The target is a PRD domain-containing protein from Faecalibaculum, and the sequence shown may be just one domain of it.

Target sequence: VSMDRFQLLLSSGVITEQTCEKAVRIQNSLADRFAQEEALDMFVTHYAMALERQNRQEIISGPDQAVFSEIVRSAHYPQACSLLQELDDLTQSEFPEPEQQFMIMHLVTLIDRNS

The site is mostly helical. Nonpolar target residues such as L8, L9, M42, M49, F102 and M105 lie among histidines H46 and H106 and charged groups such as R53, E58, D64 and R113. The starting binder is a 70-residue minibinder with three helices.

Starting binder: SEEEELREVIEFFEDNEDYFEEFLKRLLEVLSDDDEDDEELRRRIERTVERYFESFRPAIERIRERLRRR

Predicted starting complex, target first:
Amino acid sequence: VSMDRFQLLLSSGVITEQTCEKAVRIQNSLADRFAQEEALDMFVTHYAMALERQNRQEIISGPDQAVFSEIVRSAHYPQACSLLQELDDLTQSEFPEPEQQFMIMHLVTLIDRNS
Amino acid sequence: SEEEELREVIEFFEDNEDYFEEFLKRLLEVLSDDDEDDEELRRRIERTVERYFESFRPAIERIRERLRRR
């Protein structure tokens, strides 16, 4: 399941061992809150791919800003920002704004579904 | 085998149709009011979700190149 996916990404060379460790770390920190949620698996996979984009110095454009403005107005936005900071602290990561915005969008939907 | 693993990874990224639709549905539920819809906003949300999943494309292309070299 989630661990099988990270092992596949690692053994295939898509992610590095360091990225895999970080992905497992954030998966473990979220498991009790979002256990058995496929959306969590996709978020953690996205987080891992964002780590690899940083390793490769790849840049993405980010979400449509009118859409993100609506995300900022969501009741879940403060909790999503706090959660992303918690994850970034666990992985010692600093993502550029476009990556942060997609992560926050995803976290808002996870929090909303589990509230 | 390495070849089987690479194909499985491509399938994971390319065959996420159910997840794409579920993520889109959840974003629409969070951001759209049931009583009044802005069709332009809905289109922007759909494109944003597509851009979100397109962020995996460089990784997918690297995997396809490895398969072609085998």
């Amino acid at each position: 399941v989630s661990m099988d996916r990270f092992q596949l990404l690692l053994s295939s060379g898509v992610i590095t061992e360091q990225t895999c460790e970080k992905a497992v770390r954030i998966q473990n920190s979220l498991a009790d809150r979002f256990a058995q949620e496929e959306a969590l698996d996709m978020f953690v996979t996205h987080y891992a791919m964002a780590l690899e984009r940083q390793n490769r110095q790849e840049i993405i454009s980010g979400p449509d800003q009118a859409v993100f403005s609506e995300i900022v107005r969501s009741a879940h936005y403060p909790q999503a920002c706090s959660l992303l900071q918690e994850l970034d602290d666990l992985t010692q990561s600093e993502f550029p704004e476009p990556e942060q915005q997609f992560m926050i969008m995803h976290l808002v939907t996870l929090i909303d579904r589990n509230s | 085998s390495e070849e089987e693993e690479l194909r499985e990874v491509i399938e994971f990224f390319e065959d996420n149709e159910d997840y794409f639709e579920e993520f889109l549905k959840r974003l629409l539920e969070v951001l759209s009011d049931d009583d009044e819809d802005d069709e332009e906003l809905r289109r922007r949300i759909e494109r944003t979700v597509e851009r979100y999943f397109e962020s995996f494309r460089p990784a997918i292309e690297r995997i396809r190149e490895r398969l072609r070299r085998r």

Every structure here, and every gain, loss or lack of change, is a computational estimate rather than a measurement. Each mutant is compared with the parent, the best design up to that point, and all mutations are in the binder.

## Mutant 1: R44L

Q: What happens when R44L puts leucine in the binder's third helix?

A: Predicted binding is essentially unchanged. The arginine packs against target D64 and forms a salt bridge with it, while leucine only grazes target D64, A66 and V67. Binder L41 also loses target E70. The salt bridge seems dispensable, perhaps because water competes for such charges. The parent stays.

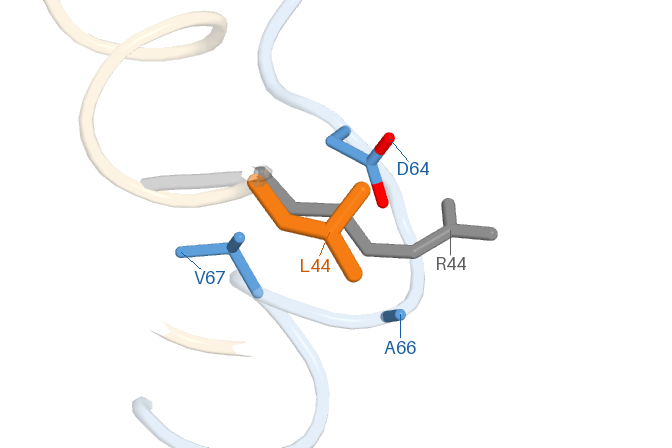
R44L near target D64, A66 and V67, with the old side chain gray, the new one orange and target residues blue. In every panel, a dashed line is a polar contact in that particular model; the description keeps to bonds found in a majority of the models.

## Mutant 2: R51F

Q: How does the binder fare with an aromatic ring from R51F?

A: Predicted affinity decreases sharply. Arginine hydrogen-bonds to the backbone of target G62. Phenylalanine packs against target S61 and F102 instead, and binder T48 loses its hydrogen bond to the target D64 backbone. This loop probably needs polar partners more than extra nonpolar contact.

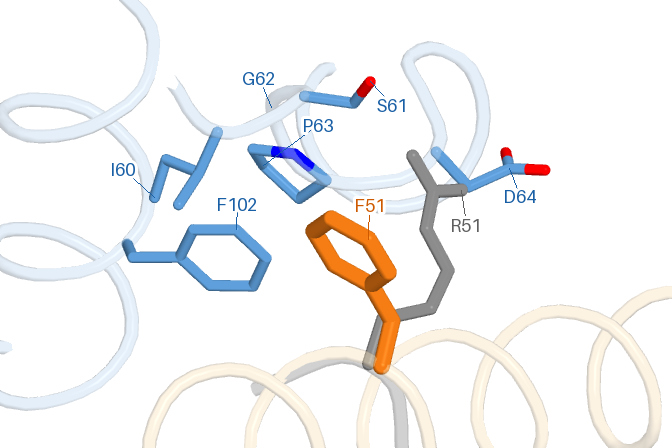
R51F with target I60, S61, G62, P63, D64 and F102.

## Mutant 3: E5L

Q: What does E5L do near the start of the first helix?

A: It is expected to hurt. Glutamate rests on target L8 and hydrogen-bonds to target S11, whereas leucine keeps only L8. Elsewhere, binder F20 replaces F53 against target M42, R44 gains target A66, and L41 loses target E70. Leucine appears to give up a partner without finding another.

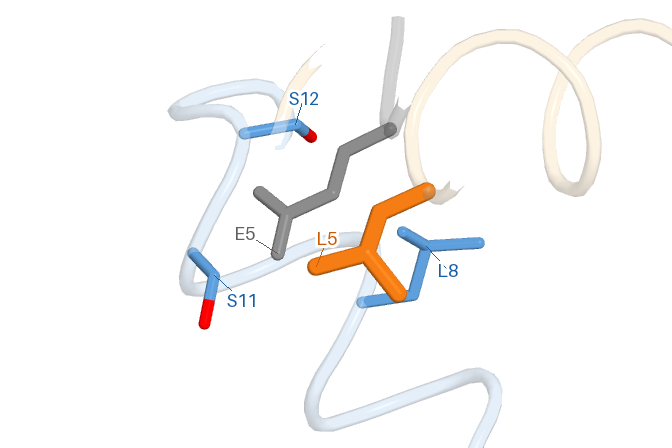
E5L with target L8, S11 and S12.

## Mutant 4: V9K

Q: What follows when V9K brings in a long, charged side chain?

A: The result is a large predicted loss. Valine nestles against target L8 and L9. Lysine keeps L8, reaches target S12 and hydrogen-bonds to target S11 and the L8 backbone, but leaves L9. Binder E8, F12 and R62 lose packing too, although L27 and A59 gain some. A charge likely fits poorly on this leucine patch.

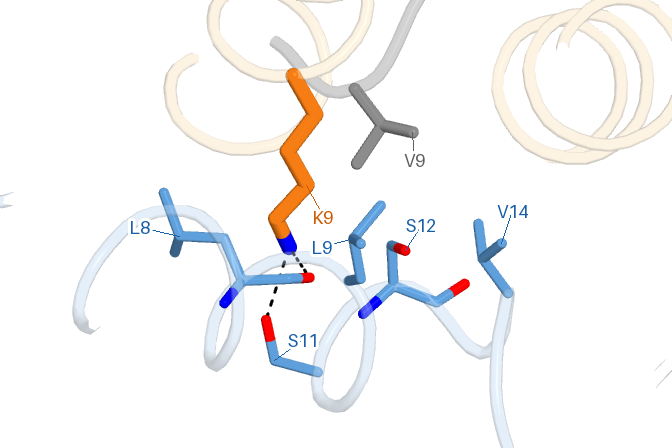
V9K with target L8, L9, S11, S12 and V14.

## Mutant 5: Y19F

Q: Y19F removes a hydroxyl from the second helix, with what effect?

A: Predicted binding is reduced. Both rings lie against target M42, so the direct contact does not explain the result. Among other shifts, binder E22 loses its salt bridge to target R113 and binder F53 leaves M42, so the cost may be indirect.

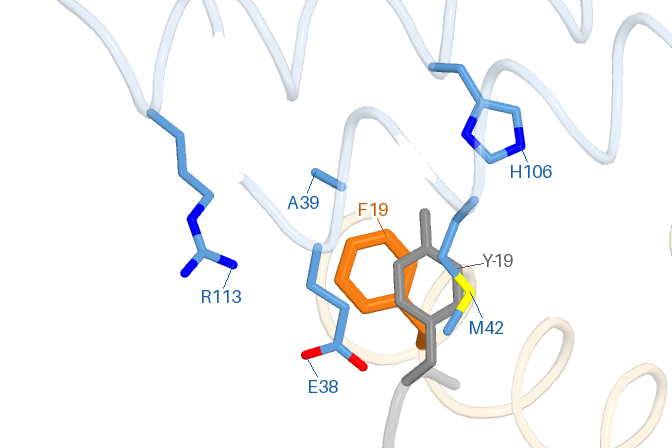
Y19F with target E38, A39, M42, H106 and R113.

## Mutant 6: F23R

Q: How does trading a ring for a charge with F23R turn out?

A: Predicted affinity stays about level. Phenylalanine packs against target H106 and T109. Arginine keeps T109 and forms a salt bridge with target D112, but lies against the like-charged target R113, which loses its bridge to binder E22. Gains and losses plausibly cancel, and the mutation is not kept.

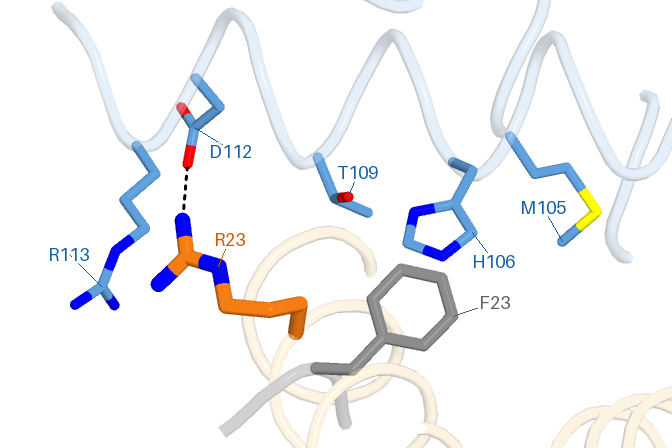
F23R with target M105, H106, T109, D112 and R113.

## Mutant 7: Y52A

Q: What comes of shrinking a third-helix side chain with Y52A?

A: Predicted binding is improved. Tyrosine touches target H46, F102 and H106 and hydrogen-bonds to H106, while alanine touches only F102. Lost contacts cannot explain a gain by themselves, but the bulky ring may keep the surrounding helices from settling onto the target. This mutant becomes the parent.

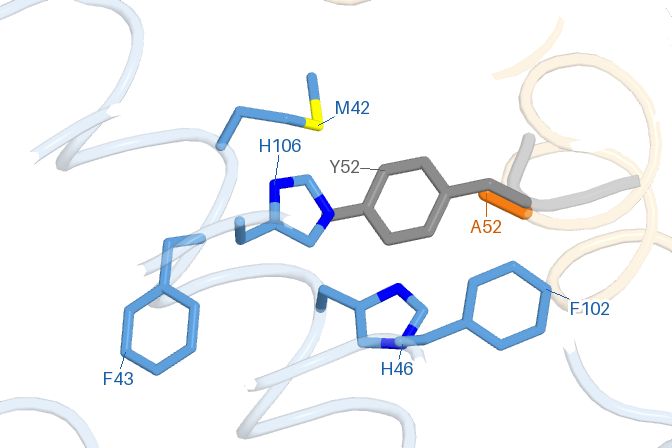
Y52A with target M42, F43, H46, F102 and H106.

## Mutant 8: S55E

Q: With Y52A in place, what does S55E do opposite target R53?

A: Predicted affinity decreases. Serine hydrogen-bonds to R53 through both its backbone and side chain. Glutamate keeps the backbone bond, forms a salt bridge with R53 and packs against target H46, which binder F56 loses. It also approaches target E99, so repulsion and crowding may outweigh the bridge.

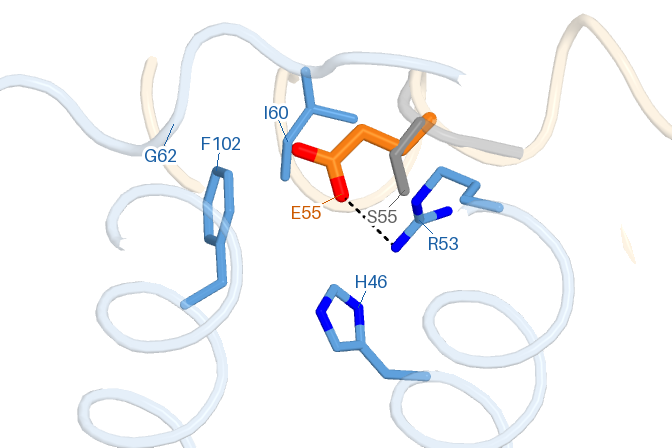
S55E with target H46, R53, I60, G62 and F102.

## Mutant 9: F56M

Q: How does a flexible side chain from F56M compare with the ring?

A: It brings a predicted loss. Methionine touches the same target residues, H46 and M49, so local contacts offer little explanation. Farther away, binder F23 gains target M42, while Y19 loses the hydrogen bond to target R5 and packing on target E38 that it has in this parent. Those shifts may contribute.

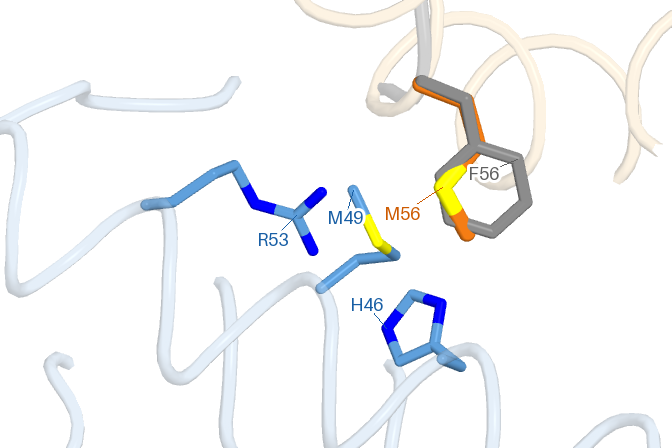
F56M with target H46, M49 and R53.

## Mutant 10: F56D

Q: And what of a short acid in the same place, F56D?

A: Predicted binding is roughly unchanged. Aspartate gives up target H46 and M49 but forms a salt bridge with target R53, while several first-helix contacts rearrange. The bridge may compensate for the lost packing, suggesting that a ring is not essential here. The parent keeps F56.

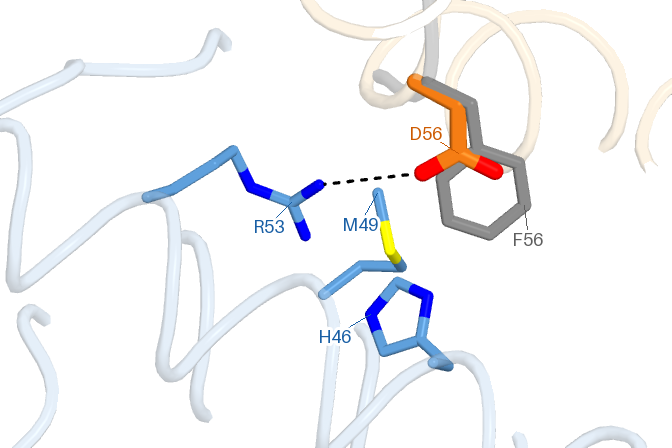
F56D with target H46, M49 and R53.

## Mutant 11: R62E

Q: What is the effect of reversing a charge with R62E?

A: The reversal is expected to hurt. Arginine forms a salt bridge with target E58 and packs against target R56 despite their like charges. Glutamate bridges to R56 instead, and binder R26 loses its bridge to target E37. Arginine's reach and pairing with E58 seem to outweigh the repulsion.

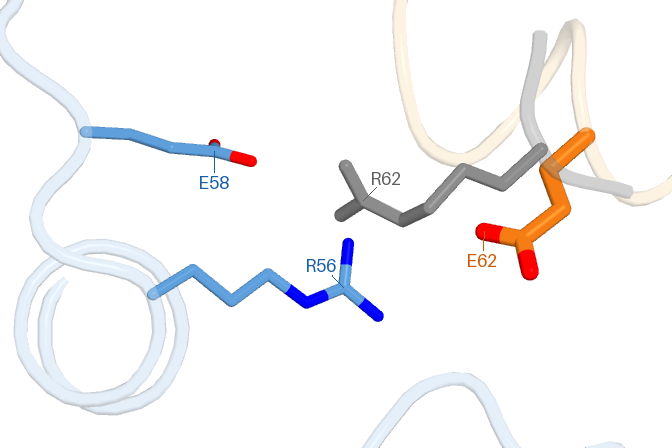
R62E with target R56 and E58.

## Mutant 12: F23R

Q: How does F23R behave in the parent carrying Y52A?

A: Here predicted affinity decreases. Phenylalanine now packs against target M105 as well as H106 and T109. Arginine again bridges to target D112 beside R113, leaving M105 and H106 to binder F20, and binder Y19 loses target R5 and E38. The ring may be better seated in this parent and so costlier to replace.

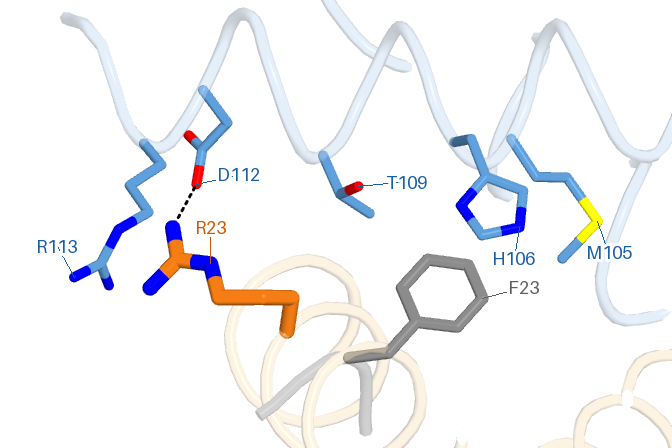
F23R with target M105, H106, T109, D112 and R113.

## Mutant 13: R62T

Q: What does the small, neutral side chain of R62T do?

A: Predicted binding is greatly reduced. Threonine touches target V14 but has neither arginine's bridge to target E58 nor its packing on R56. Binder E5 and Y19 also lose hydrogen bonds, and F13 leaves target M49. Unlike glutamate, threonine forms no replacement salt bridge, which may explain the larger loss.

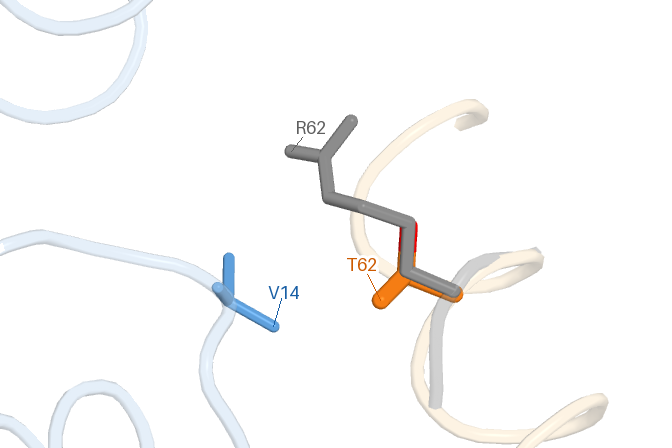
R62T with target V14, the old binder laid onto the new pose.

## Mutant 14: R66L

Q: Near the binder's end, how does R66L fare?

A: It gives a predicted loss. Arginine hydrogen-bonds to the backbone of target S12, whereas leucine finds no lasting contact. Binder Y19 also loses its bond to target R5. A long hydrogen-bond donor probably helps secure this edge of the interface.

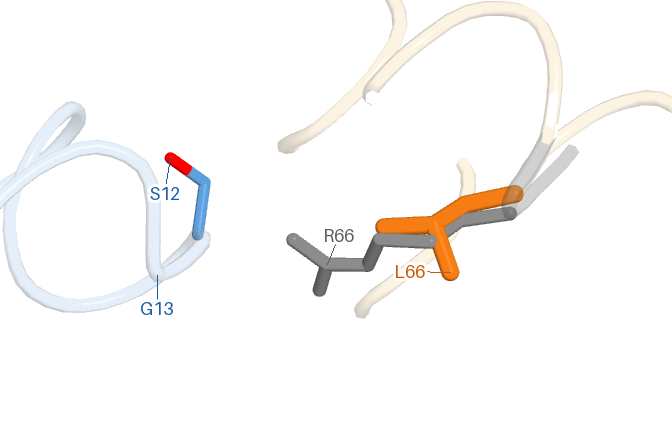
R66L with target S12 and G13.

## Mutant 15: E5I

Q: Back in the first helix, what happens with E5I?

A: Predicted affinity increases. Isoleucine gives up glutamate's contact with target L8 and hydrogen bond to S11, packing against target S11 and S12 instead. Binder V9 gains target S12 and V14, and F13 also reaches V14. Isoleucine's branched shape may seat the helix better than leucine's did, although E5L was made in a different parent. The new parent is E5I+Y52A.

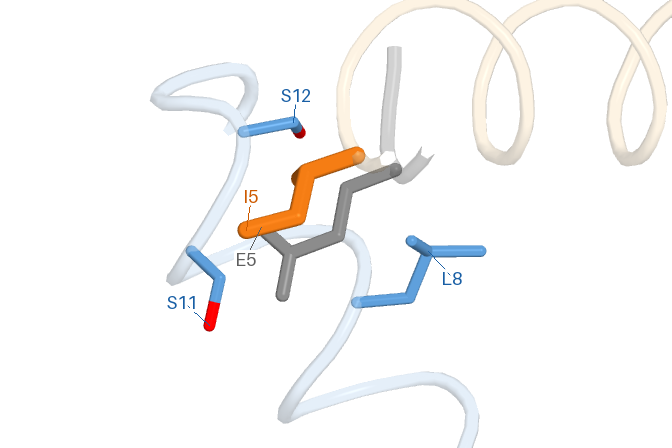
E5I with target L8, S11 and S12.

## Mutant 16: I63F

Q: What results from enlarging a nonpolar side chain with I63F?

A: Predicted affinity falls steeply. Isoleucine touches target V14, while phenylalanine spreads across target S12, G13 and V14. Binder F56 gains target T45, but V9 loses V14. The ring may crowd the spot where the binder's first and third helices meet the target.

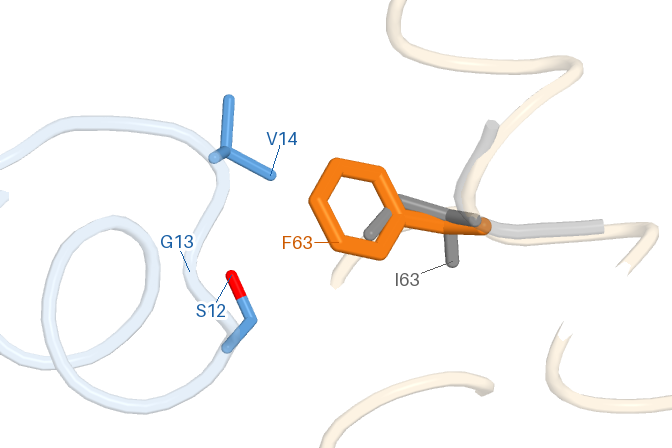
I63F with target S12, G13 and V14.

## Mutant 17: F56Y

Q: What does adding a hydroxyl through F56Y change?

A: Predicted binding is about the same. Tyrosine packs against target H46 and M49 as phenylalanine does, and its hydroxyl finds no partner. Binder R26 loses target A39, apparently at little cost. The parent is retained.

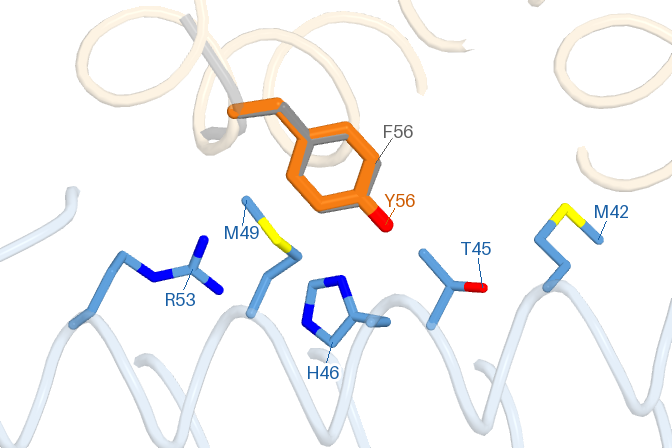
F56Y with target M42, T45, H46, M49 and R53.

## Mutant 18: S55E

Q: How does S55E perform on top of E5I+Y52A?

A: It is expected to hurt badly. In place of serine's side-chain hydrogen bond to target R53, glutamate forms a salt bridge, hydrogen-bonds to target H46 and packs against target I60 and F102. Yet it again sits near target E99, while binder V9 loses target V14 and R26 loses target E37 and A39. A larger, charged residue here seems to disturb the wider fit.

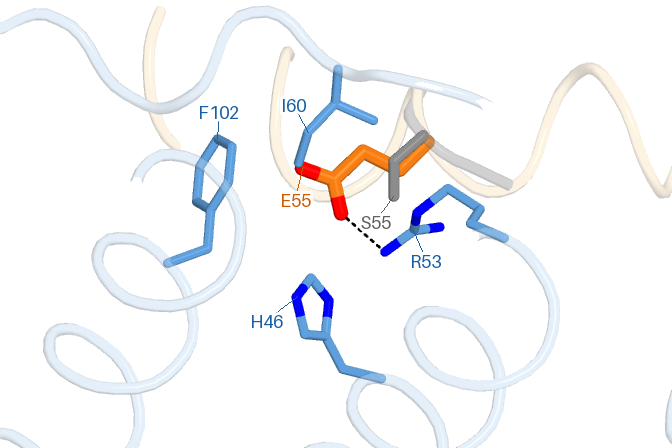
S55E with target H46, R53, I60 and F102.

## Mutant 19: D18Q

Q: What does removing a second-helix charge with D18Q do?

A: Predicted binding is reduced. Aspartate only brushes target E38, and glutamine makes no persistent contact. Binder V9 loses target V14, but the contacts give no clear cause for the decrease.

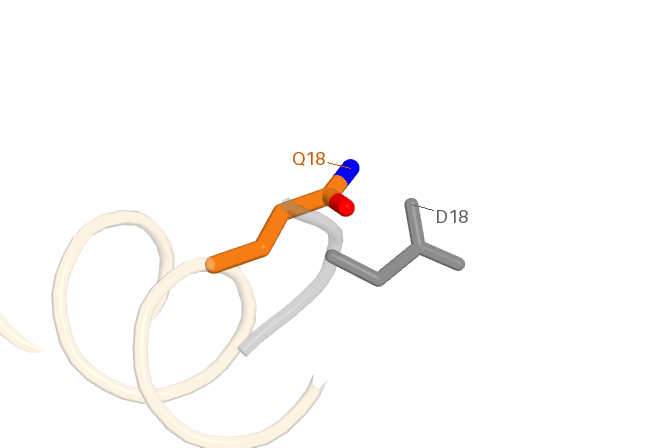
D18Q with the old binder laid onto the new pose and no target residue close enough to draw.

## What the predictions favor

The best design overall is E5I+Y52A, with a confidently modelled interface and better predicted binding than the start.

Final binder: SEEEILREVIEFFEDNEDYFEEFLKRLLEVLSDDDEDDEELRRRIERTVERAFESFRPAIERIRERLRRR

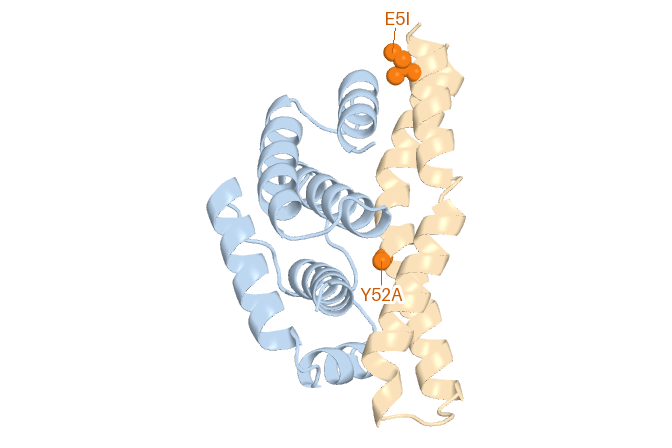
The final complex, with the target pale blue, the binder pale orange and side chains that differ from the start as orange spheres.

The predictions favor compact nonpolar side chains at binder positions 5, 9 and 63, over the target stretch from L8 to V14, and alanine over tyrosine at 52, beside target F102. In the second helix, they favor keeping Y19 against target R5 and M42, and F23 against target M105 and H106. Binder F12, F13, L27, V30 and T48 also carry modelled packing, though none was mutated.

Among polar binder residues, the predictions favor R51 and R66 for their hydrogen bonds to the target backbone, R62 for target E58, and the small S55 for target R53. D18 is worth keeping for reasons that remain unclear. Position 44 tolerates leucine, and 56 tolerates tyrosine or aspartate, though not methionine.

The changes to avoid include lysine at binder position 9, glutamate at 55, phenylalanine at 51 or 63, and loss of the arginine at 62. Against this target, an added salt bridge or a larger contact patch is not enough for a predicted gain, and the fit of the neighboring residues appears to matter as much.